Edits to a minibinder against S-ribosylhomocysteine lyase

The target is S-ribosylhomocysteine lyase, with the sequence: MIPSFKVDHTKLKPGLYVSRVDKWGMETATTFDIRVCKPNKDMMSPAVAHTIEHLMADYLRNDSPLSNSVLYFGPMGCLTGFYLILKGTWTSKLIKEMIVEAFKACSLSKTIPGASEVECGNYKLNDLKGAKELCDMFSVYLSTAGPDKLNYPD

The starting design is a 94-residue minibinder: RLTRRERREMRREARETFREFFRLLRDNPDDLRNPDEQEEVARELRRQIGRVIREIGRDRPSDELDREFEQLLKVLRFQAGRARRFLAEQRRRR

A model of the two together, with the target as the first chain:
């Protein structure tokens, strides 16, 4: 069973969760579930999700203290959150403030990186205002997150 | 990939940064947001950096261990710096 299918989404709150840790040889990867909407209740528009993907991927790879570890950042198909994959072993508590800062920085962005027709598969699918609003809201929300927003529910 | 000098410098920086970070946490219990959480983060970073330093010290340096050390040191700088900047901001508001 896929780890994300084992989580009871009716109990899941927006938050920052370790979805899985994978090991092969001497390497480790940690996959984070960055849940920005209440599952089955709210969702991002495709334009907002796509815009946040560009903002966050750029920030995490180029400006974040996590940059050397970032393997992947992208939206979930259900549009309620994102996956972040980091090289190494990480916990939500350890990266929380860096994720808060990432969303905070994205909420202050003036442009969308990689948004030209050459750079992007759907360059018209963007909503910077909506993306910035959601990034700001989630930054504030996560900044005060306790254990129930950093650990999957039982 | 890192020289012996660079590794020594990074170990010194880590020690000094942890000393500052724990001092900030101890000396300002009422002025920091979530001081217990920040202390838990600091202790976890110390455990992870300590592990990497021990692995390097067993004469098994690798590009992977050096990159992991560099990455963990960047995270430590971020966390300690965040605490320092927050306290400076609180002081300006007084």
């Amino acid at each position: 069973m896929i780890p994300s299918f084992k989580v009871d989404h009716t109990k899941l709150k927006p938050g920052l969760y370790v979805s899985r840790v994978d090991k092969w040889g001497m390497e480790t990867a940690t996959t984070f579930d960055i849940r920005v909407c209440k599952p089955n209740k709210d969702m991002m528009s495709p334009a907002v999700a796509h815009t946040i993907e560009h903002l966050m991927a750029d920030y995490l790879r180029n400006d974040s203290p996590l940059s050397n570890s970032v393997l992947y950042f992208g939206p979930m198909g259900c549009l309620t959150g994102f996956y972040l994959i980091l090289k190494g072993t990480w916990t939500s508590k350890l990266i929380k403030e860096m994720i808060v800062e990432a969303f905070k920085a994205c909420s202050l962005s003036k442009t969308i990186p990689g948004a030209s027709e050459v750079e992007c598969g759907n360059y018209k699918l963007n909503d910077l205002k909506g993306a910035k609003e959601l990034c700001d809201m989630f930054s504030v929300y996560l900044s005060t997150a306790g254990p129930d927003k950093l650990n999957y529910p039982d | 990939r890192l020289t012996r000098r660079e590794r020594r410098e990074m170990r010194r920086e880590a020690r000094e940064t942890f000393r500052e970070f724990f001092r900030l946490l101890r000396d300002n219990p009422d002025d920091l947001r979530n001081p217990d959480e920040q202390e838990e983060v600091a202790r976890e970073l110390r455990r992870q950096i300590g592990r990497v330093i021990r692995e390097i010290g067993r004469d098994r340096p690798s590009d992977e261990l050096d990159r992991e050390f560099e990455q963990l040191l960047k995270v430590l700088r971020f966390q300690a710096g965040r605490a320092r900047r927050f306290l400076a901001e609180q002081r300006r508001r007084r």

All structures and binding effects described here are inferred by computation, and none is measured.

The first mutant is E37H+Q48Y, both in the binder's second helix. Glu37 forms a salt bridge with target Lys96 while lying near the like-charged Glu97, and Gln48 only grazes target Thr89 and Leu94. This binder is predicted to engage the target far less tightly than the starting design, which remains the incumbent. No reliable bound arrangement emerges. Loss of the salt bridge or the bulk of tyrosine could be responsible.

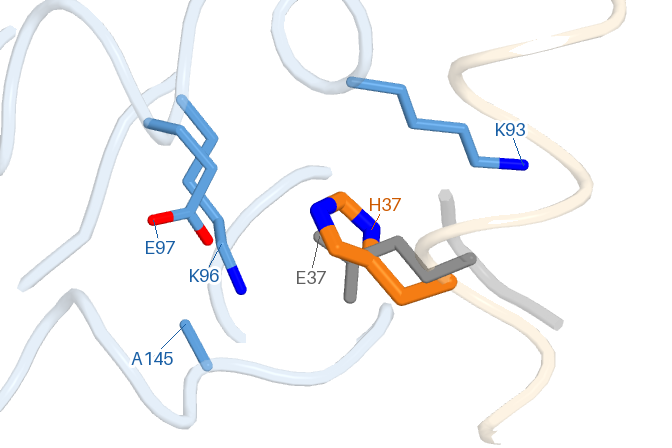
E37H beside target Lys93, Lys96 and Glu97, with the old side chain gray, the new one orange and target residues blue. These views use one predicted model apiece and draw its polar contacts as dashes; a bond that most other predictions lack is treated as absent in the text.

In N34D+E44R, the binder gives up loop residue Asn34, which brushes target Lys96 and Ser143, and second-helix Glu44, which brushes target Leu94. These edits are predicted to weaken binding greatly. The mutant cannot be placed on the target with confidence, and such faint original contacts do not explain the loss.

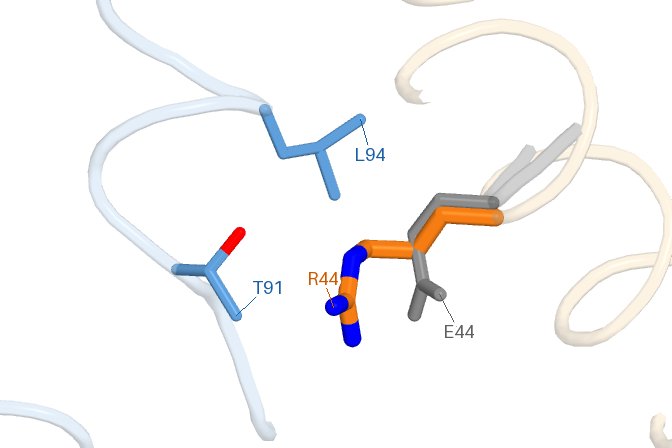
E44R with target Thr91 and Leu94.

K74E+F78Y alters the third helix. Binder Lys74 rests on target Pro65 and hydrogen-bonds to Ser67, while binder Phe78 lies against target Pro65, Glu97, Met98 and Glu101. One would expect this mutant to bind more weakly than the incumbent. Glu74 scarcely reaches Pro65, and Tyr78 keeps only Pro65 and Met98. Binder Gln71 and Gln79 lose hydrogen bonds to the target backbone at Pro65 and Leu94, respectively, although binder Glu44 gains packing against Leu94. The shorter glutamate and the added hydroxyl may together loosen the fit of this helix.

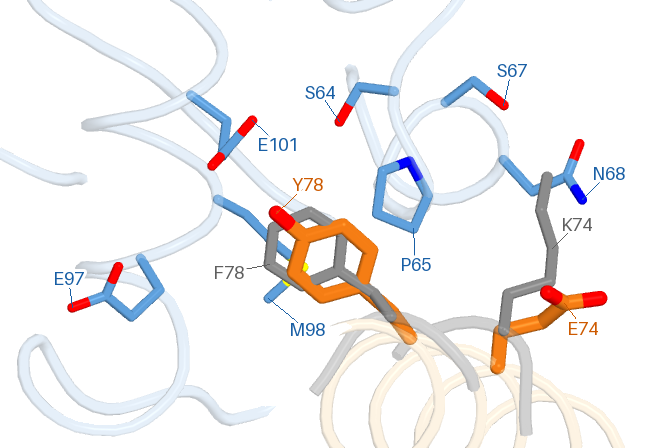
K74E+F78Y with target Pro65, Ser67, Glu97, Met98 and Glu101.

N34D+Q71L pairs the earlier loop edit with one in the third helix. Binder Gln71 hydrogen-bonds to the backbone of target Pro65, Asn68 and Ser69 and to the Ser69 side chain, and also lies against Leu66 and Trp90. The resulting binder is predicted to engage far less tightly than the incumbent. Its placement is uncertain. Leucine cannot make the amide's hydrogen bonds, a likely cost, though N34D may contribute.

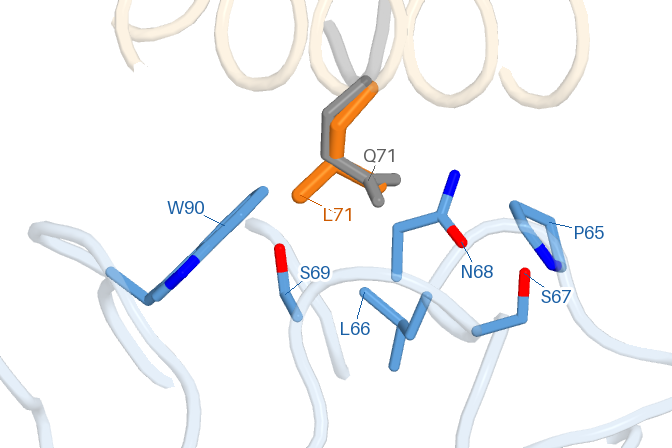
Q71L with target Pro65 through Ser69 and Trp90.

N34M+Q79V replaces binder Asn34, with its light touch on target Lys96 and Ser143, and third-helix Gln79, which hydrogen-bonds to the backbone of target Leu94. The pair strengthens predicted binding, and this mutant becomes the incumbent. Met34 packs against target Thr144, whereas Val79 makes no lasting contact. Binder Arg82 gains a salt bridge to target Glu101, and binder Lys74 loses its bond to Ser67. Methionine's long nonpolar chain plausibly suits the threonine's methyl group, but neither edit can be credited alone.

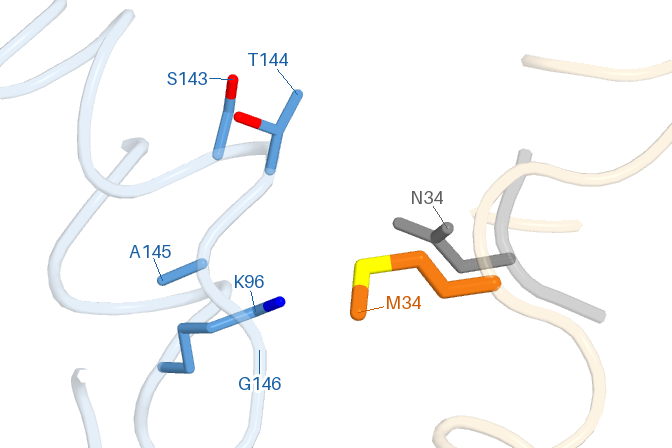
N34M with target Lys96, Ser143 and Thr144.

E64D+Q71H is made on this new background. Binder Glu64, in the third helix, pairs with target Lys87 near the like-charged Glu27, and binder Gln71 still bonds to target Pro65, Asn68 and Ser69. One would expect much weaker binding than with the incumbent. No dependable complex is obtained. A rigid histidine ring may not reproduce glutamine's hydrogen-bond geometry, and aspartate may fall short of Lys87.

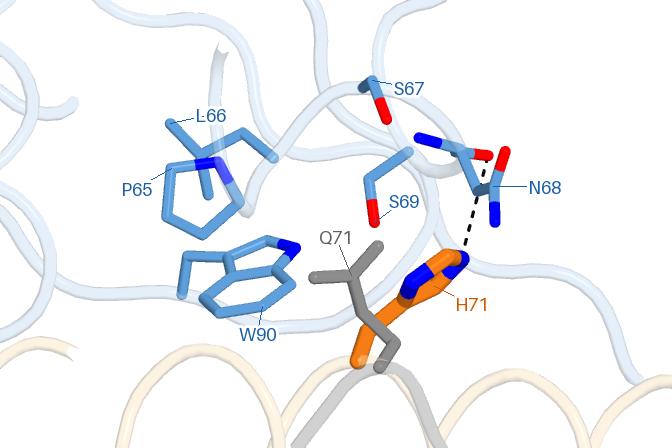
Q71H with target Pro65 through Ser69 and Trp90.

E37Q+Q48Y changes binder Glu37, now lying against target Lys93 as well as pairing with Lys96, and binder Gln48, at the fringe of target Thr89 and Leu94. The binder bearing these edits is modelled as engaging far less tightly than the incumbent. Its contacts cannot be assigned. Glutamine keeps glutamate's size without its charge, so the salt bridge may matter, but Tyr48 is shared with the first mutant and could explain both results.

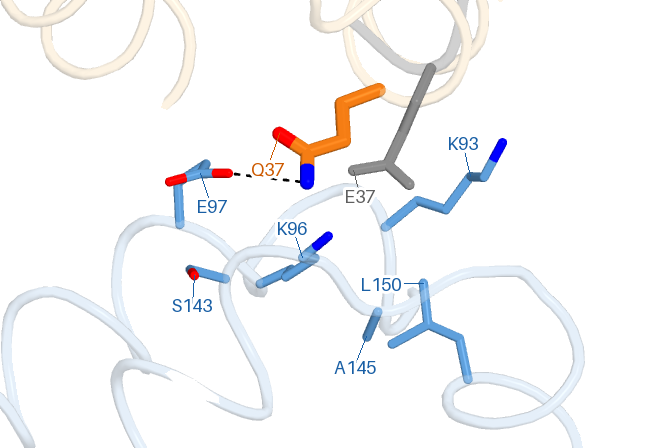
E37Q with target Lys93, Lys96 and Glu97.

E37D+V41D shortens the binder's partner for target Lys96 and replaces Val41, which sits a helical turn away against target Lys93 and Leu94. These edits sharply weaken computed binding. The mutant finds no convincing position. Keeping a negative charge at position 37 is not enough here, perhaps because reach matters or because Asp41 presses a charge against nonpolar atoms.

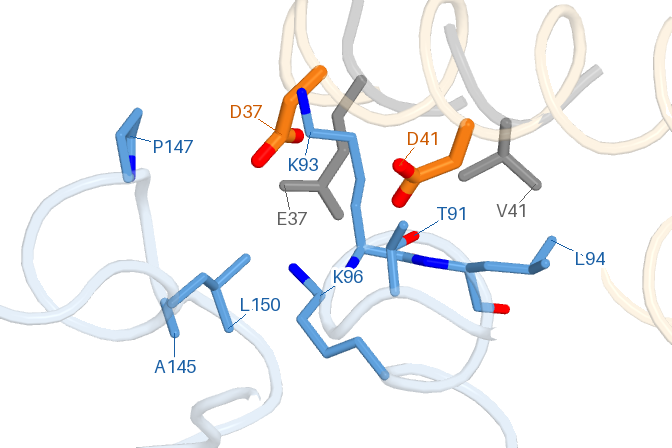
E37D+V41D laid onto the incumbent's pose, with target Lys93, Leu94 and Lys96.

R33G+R67W removes two binder arginines. Loop residue Arg33 forms a salt bridge with target Glu97 in the incumbent, and third-helix Arg67 lies near the like-charged target Lys87. One would expect this mutant to bind far more weakly than the incumbent. The bound geometry is unresolved. Any relief of repulsion may be outweighed by the lost salt bridge, a more flexible loop or tryptophan's bulk.

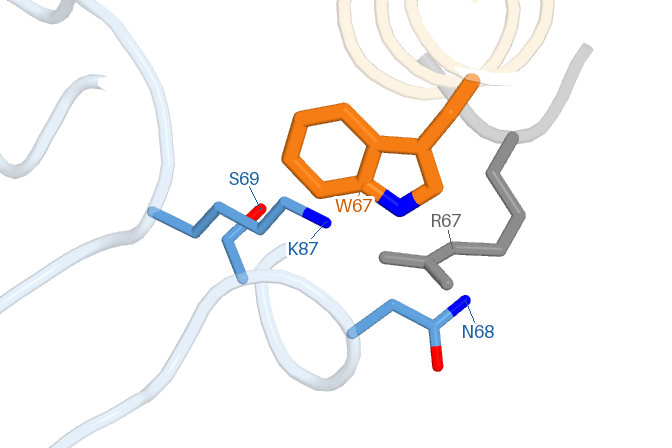
R67W with target Asn68, Ser69 and Lys87.

V41E+K74V replaces binder Val41, against target Lys93 and Leu94, and binder Lys74, against target Pro65. This binder is predicted to hold the target much less tightly than the incumbent does. No trustworthy interface results. Both acidic replacements of Val41 accompany large losses, suggesting a need for a nonpolar residue there, although a short, branched valine at position 74 may also be costly.

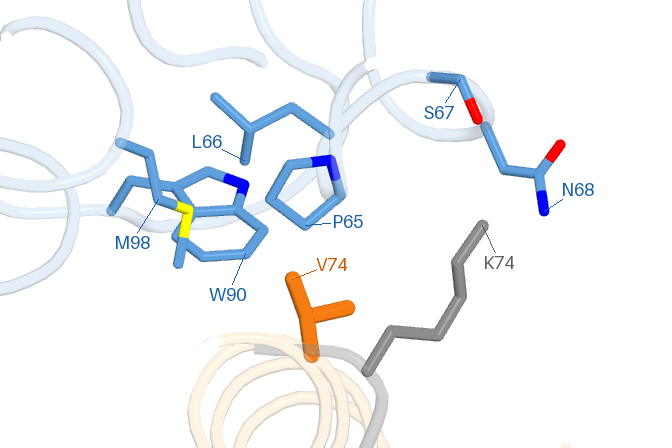
K74V with target Pro65, Leu66 and Ser67.

R23E+E40R reverses two binder charges. First-helix Arg23 has no persistent target contact, while second-helix Glu40 lies along target Lys93 and forms a salt bridge with it. The reversals are predicted to weaken binding severely. The complex is too uncertain to read, but an arginine facing Lys93 would probably turn attraction into repulsion.

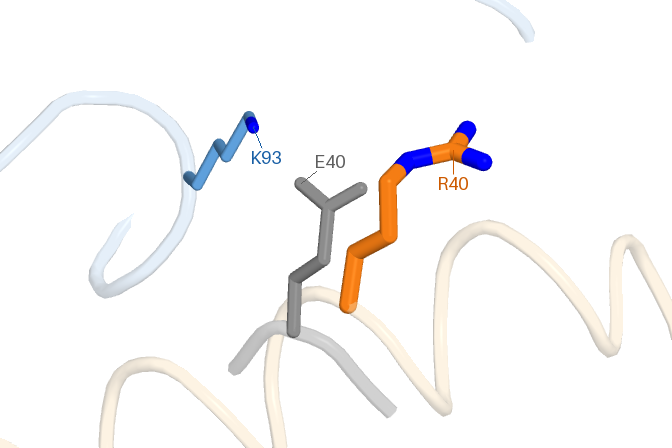
E40R with target Lys93.

R33Y+E64W puts aromatic rings in place of binder Arg33 and Glu64, the salt-bridge partners of target Glu97 and Lys87. One would expect far weaker binding than with the incumbent. The mutant has no well-defined docking position. Neither ring can sustain a salt bridge, which may account for the loss, as may their bulk.

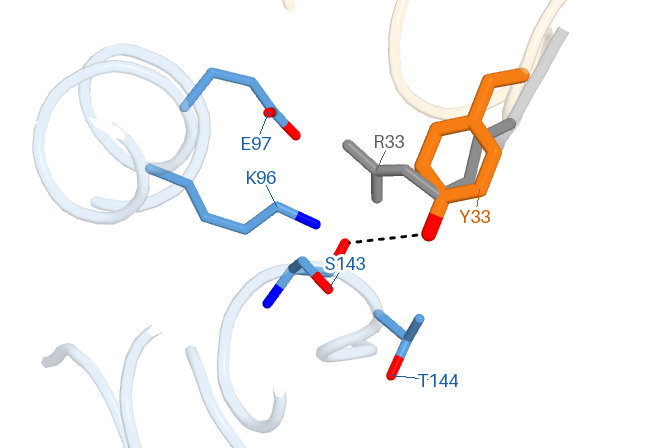
R33Y with target Lys96, Glu97, Ser143 and Thr144.

R33T+E40Q neutralizes the binder residues paired with target Glu97 and Lys93. The binder carrying both edits is predicted to engage far less tightly than the incumbent. Thr33 makes no stable contact, while Gln40 still lies against Lys93 and hydrogen-bonds to it. Neutral polar groups appear to be poor substitutes for charge at one or both sites.

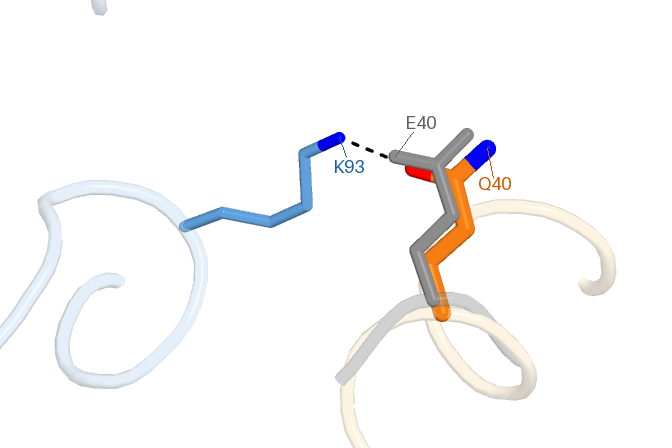
E40Q with target Lys93.

R15E+Q48M changes binder Arg15, in the first helix and without a regular target partner, and binder Gln48, which skims target Thr89 and Leu94. The edits strengthen predicted binding, and the mutant becomes the incumbent. Glu15 stays out of contact, Met48 packs against Leu94, and binder Leu72 now meets target Trp90. Better nonpolar coverage of Leu94 is the likely reason, with flexible methionine perhaps fitting where tyrosine does not, although an indirect effect of R15E remains possible.

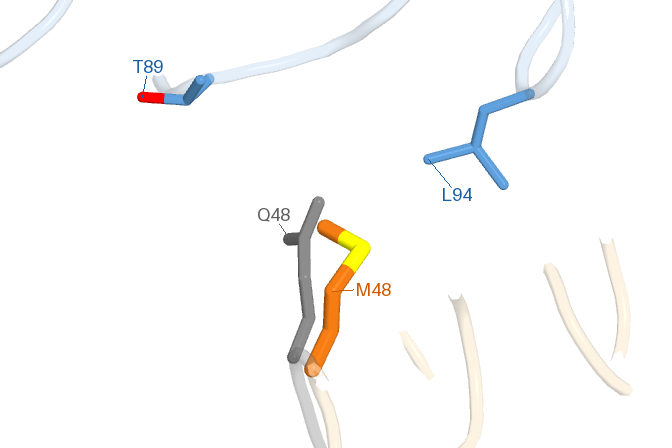
Q48M with target Thr89 and Leu94.

R33L+L72A replaces binder Arg33, now only grazing target Ser143, and third-helix Leu72, which rests on target Trp90. One would expect this mutant to bind much more weakly than the incumbent. It cannot be reliably positioned. Alanine is probably too small to cover Trp90. Every mutant lacking Arg33 also fares badly despite that residue's shifting contacts, so it might support the loop, but it is never edited alone.

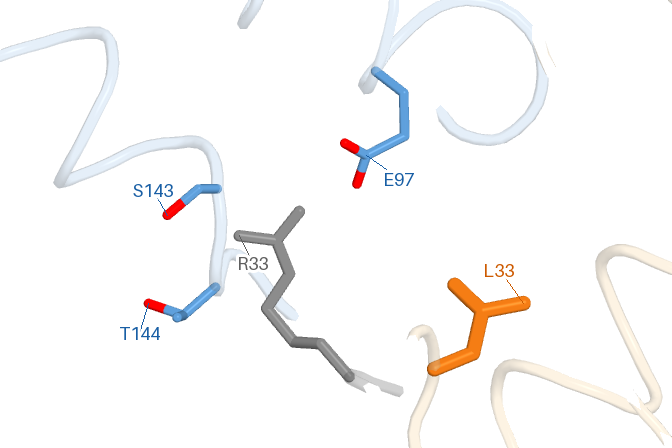
R33L laid onto the incumbent's pose, with target Glu97, Ser143 and Thr144.

R1G+P61A changes the binder's N-terminal Arg1 and loop residue Pro61, neither in sustained contact with the target. This binder is predicted to engage about as tightly as the incumbent, which is retained. Gly1 and Ala61 likewise stay off the target, consistent with tolerance away from the interface.

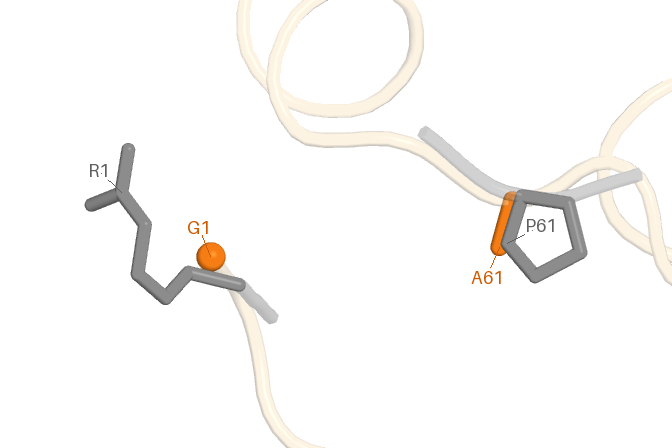
R1G+P61A, with no target residue close enough to draw.

F18M+R46E alters binder Phe18 in the first helix and Arg46 in the second, both without steady target partners. The edits leave predicted binding essentially as it is and are not carried forward. Neither new residue engages the target. Binder Leu72 loses its packing against target Trp90, suggesting that this contact is dispensable and that its loss alone would not explain R33L+L72A.

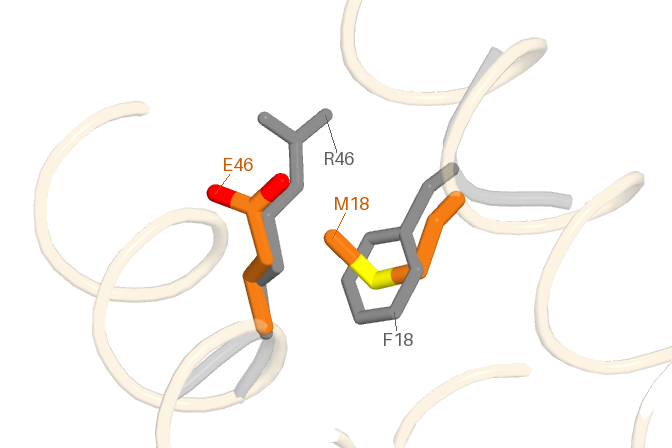
F18M+R46E, with no target residue within drawing range.

E16R+E39A removes binder glutamates from the first and second helices, where neither has a lasting target contact. One would expect this mutant to bind about as tightly as the incumbent, which stays in place. Arg16 and Ala39 gain no contacts, so charge at these sites probably matters little.

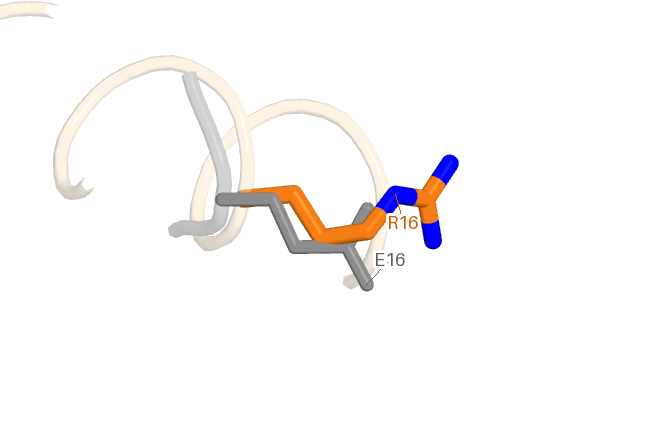
E16R, with no target residue near enough to show.

The best design overall carries R15E+N34M+Q48M+Q79V. Its interface is modelled with confidence, and it is predicted to bind far more tightly than the starting design.

Its sequence is: RLTRRERREMRREAEETFREFFRLLRDNPDDLRMPDEQEEVARELRRMIGRVIREIGRDRPSDELDREFEQLLKVLRFVAGRARRFLAEQRRRR

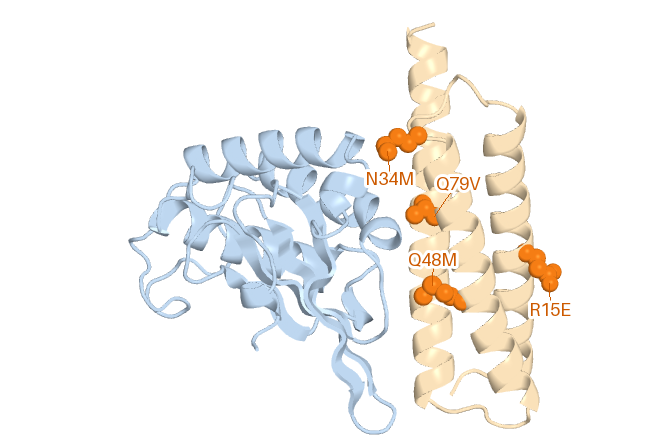
The final complex, with the target pale blue, the binder pale orange and side chains that differ from the start as orange spheres.

Against this target, the predictions favor two binder helices presenting a nonpolar center with polar and charged anchors around it. Binder Val41, Leu45 and Met48 cover target Leu94, binder Val75 meets target Trp90 and Met98, and binder Phe78 spans target Pro65, Glu97, Met98 and Glu101. Binder Met34 extends the packing to target Thr144. Glutamine is favored at position 71 for hydrogen bonds to target Pro65, Asn68 and Ser69, with binder Lys74 resting on Pro65 nearby. The favored charges are glutamates at positions 37 and 40, facing target Lys96 and Lys93, and arginine at position 82, facing target Glu97 and Glu101.

The predictions argue against acidic residues at binder positions 34 and 41, tyrosine at 48 or 78, alanine at 72, and replacement of Arg33, Glu37, Glu40, Glu64, Gln71 or Lys74. Several sites away from the interface tolerate change. These preferences are inferred from paired edits, and those for Leu45, Val75 and Arg82 rest on modelled contacts alone.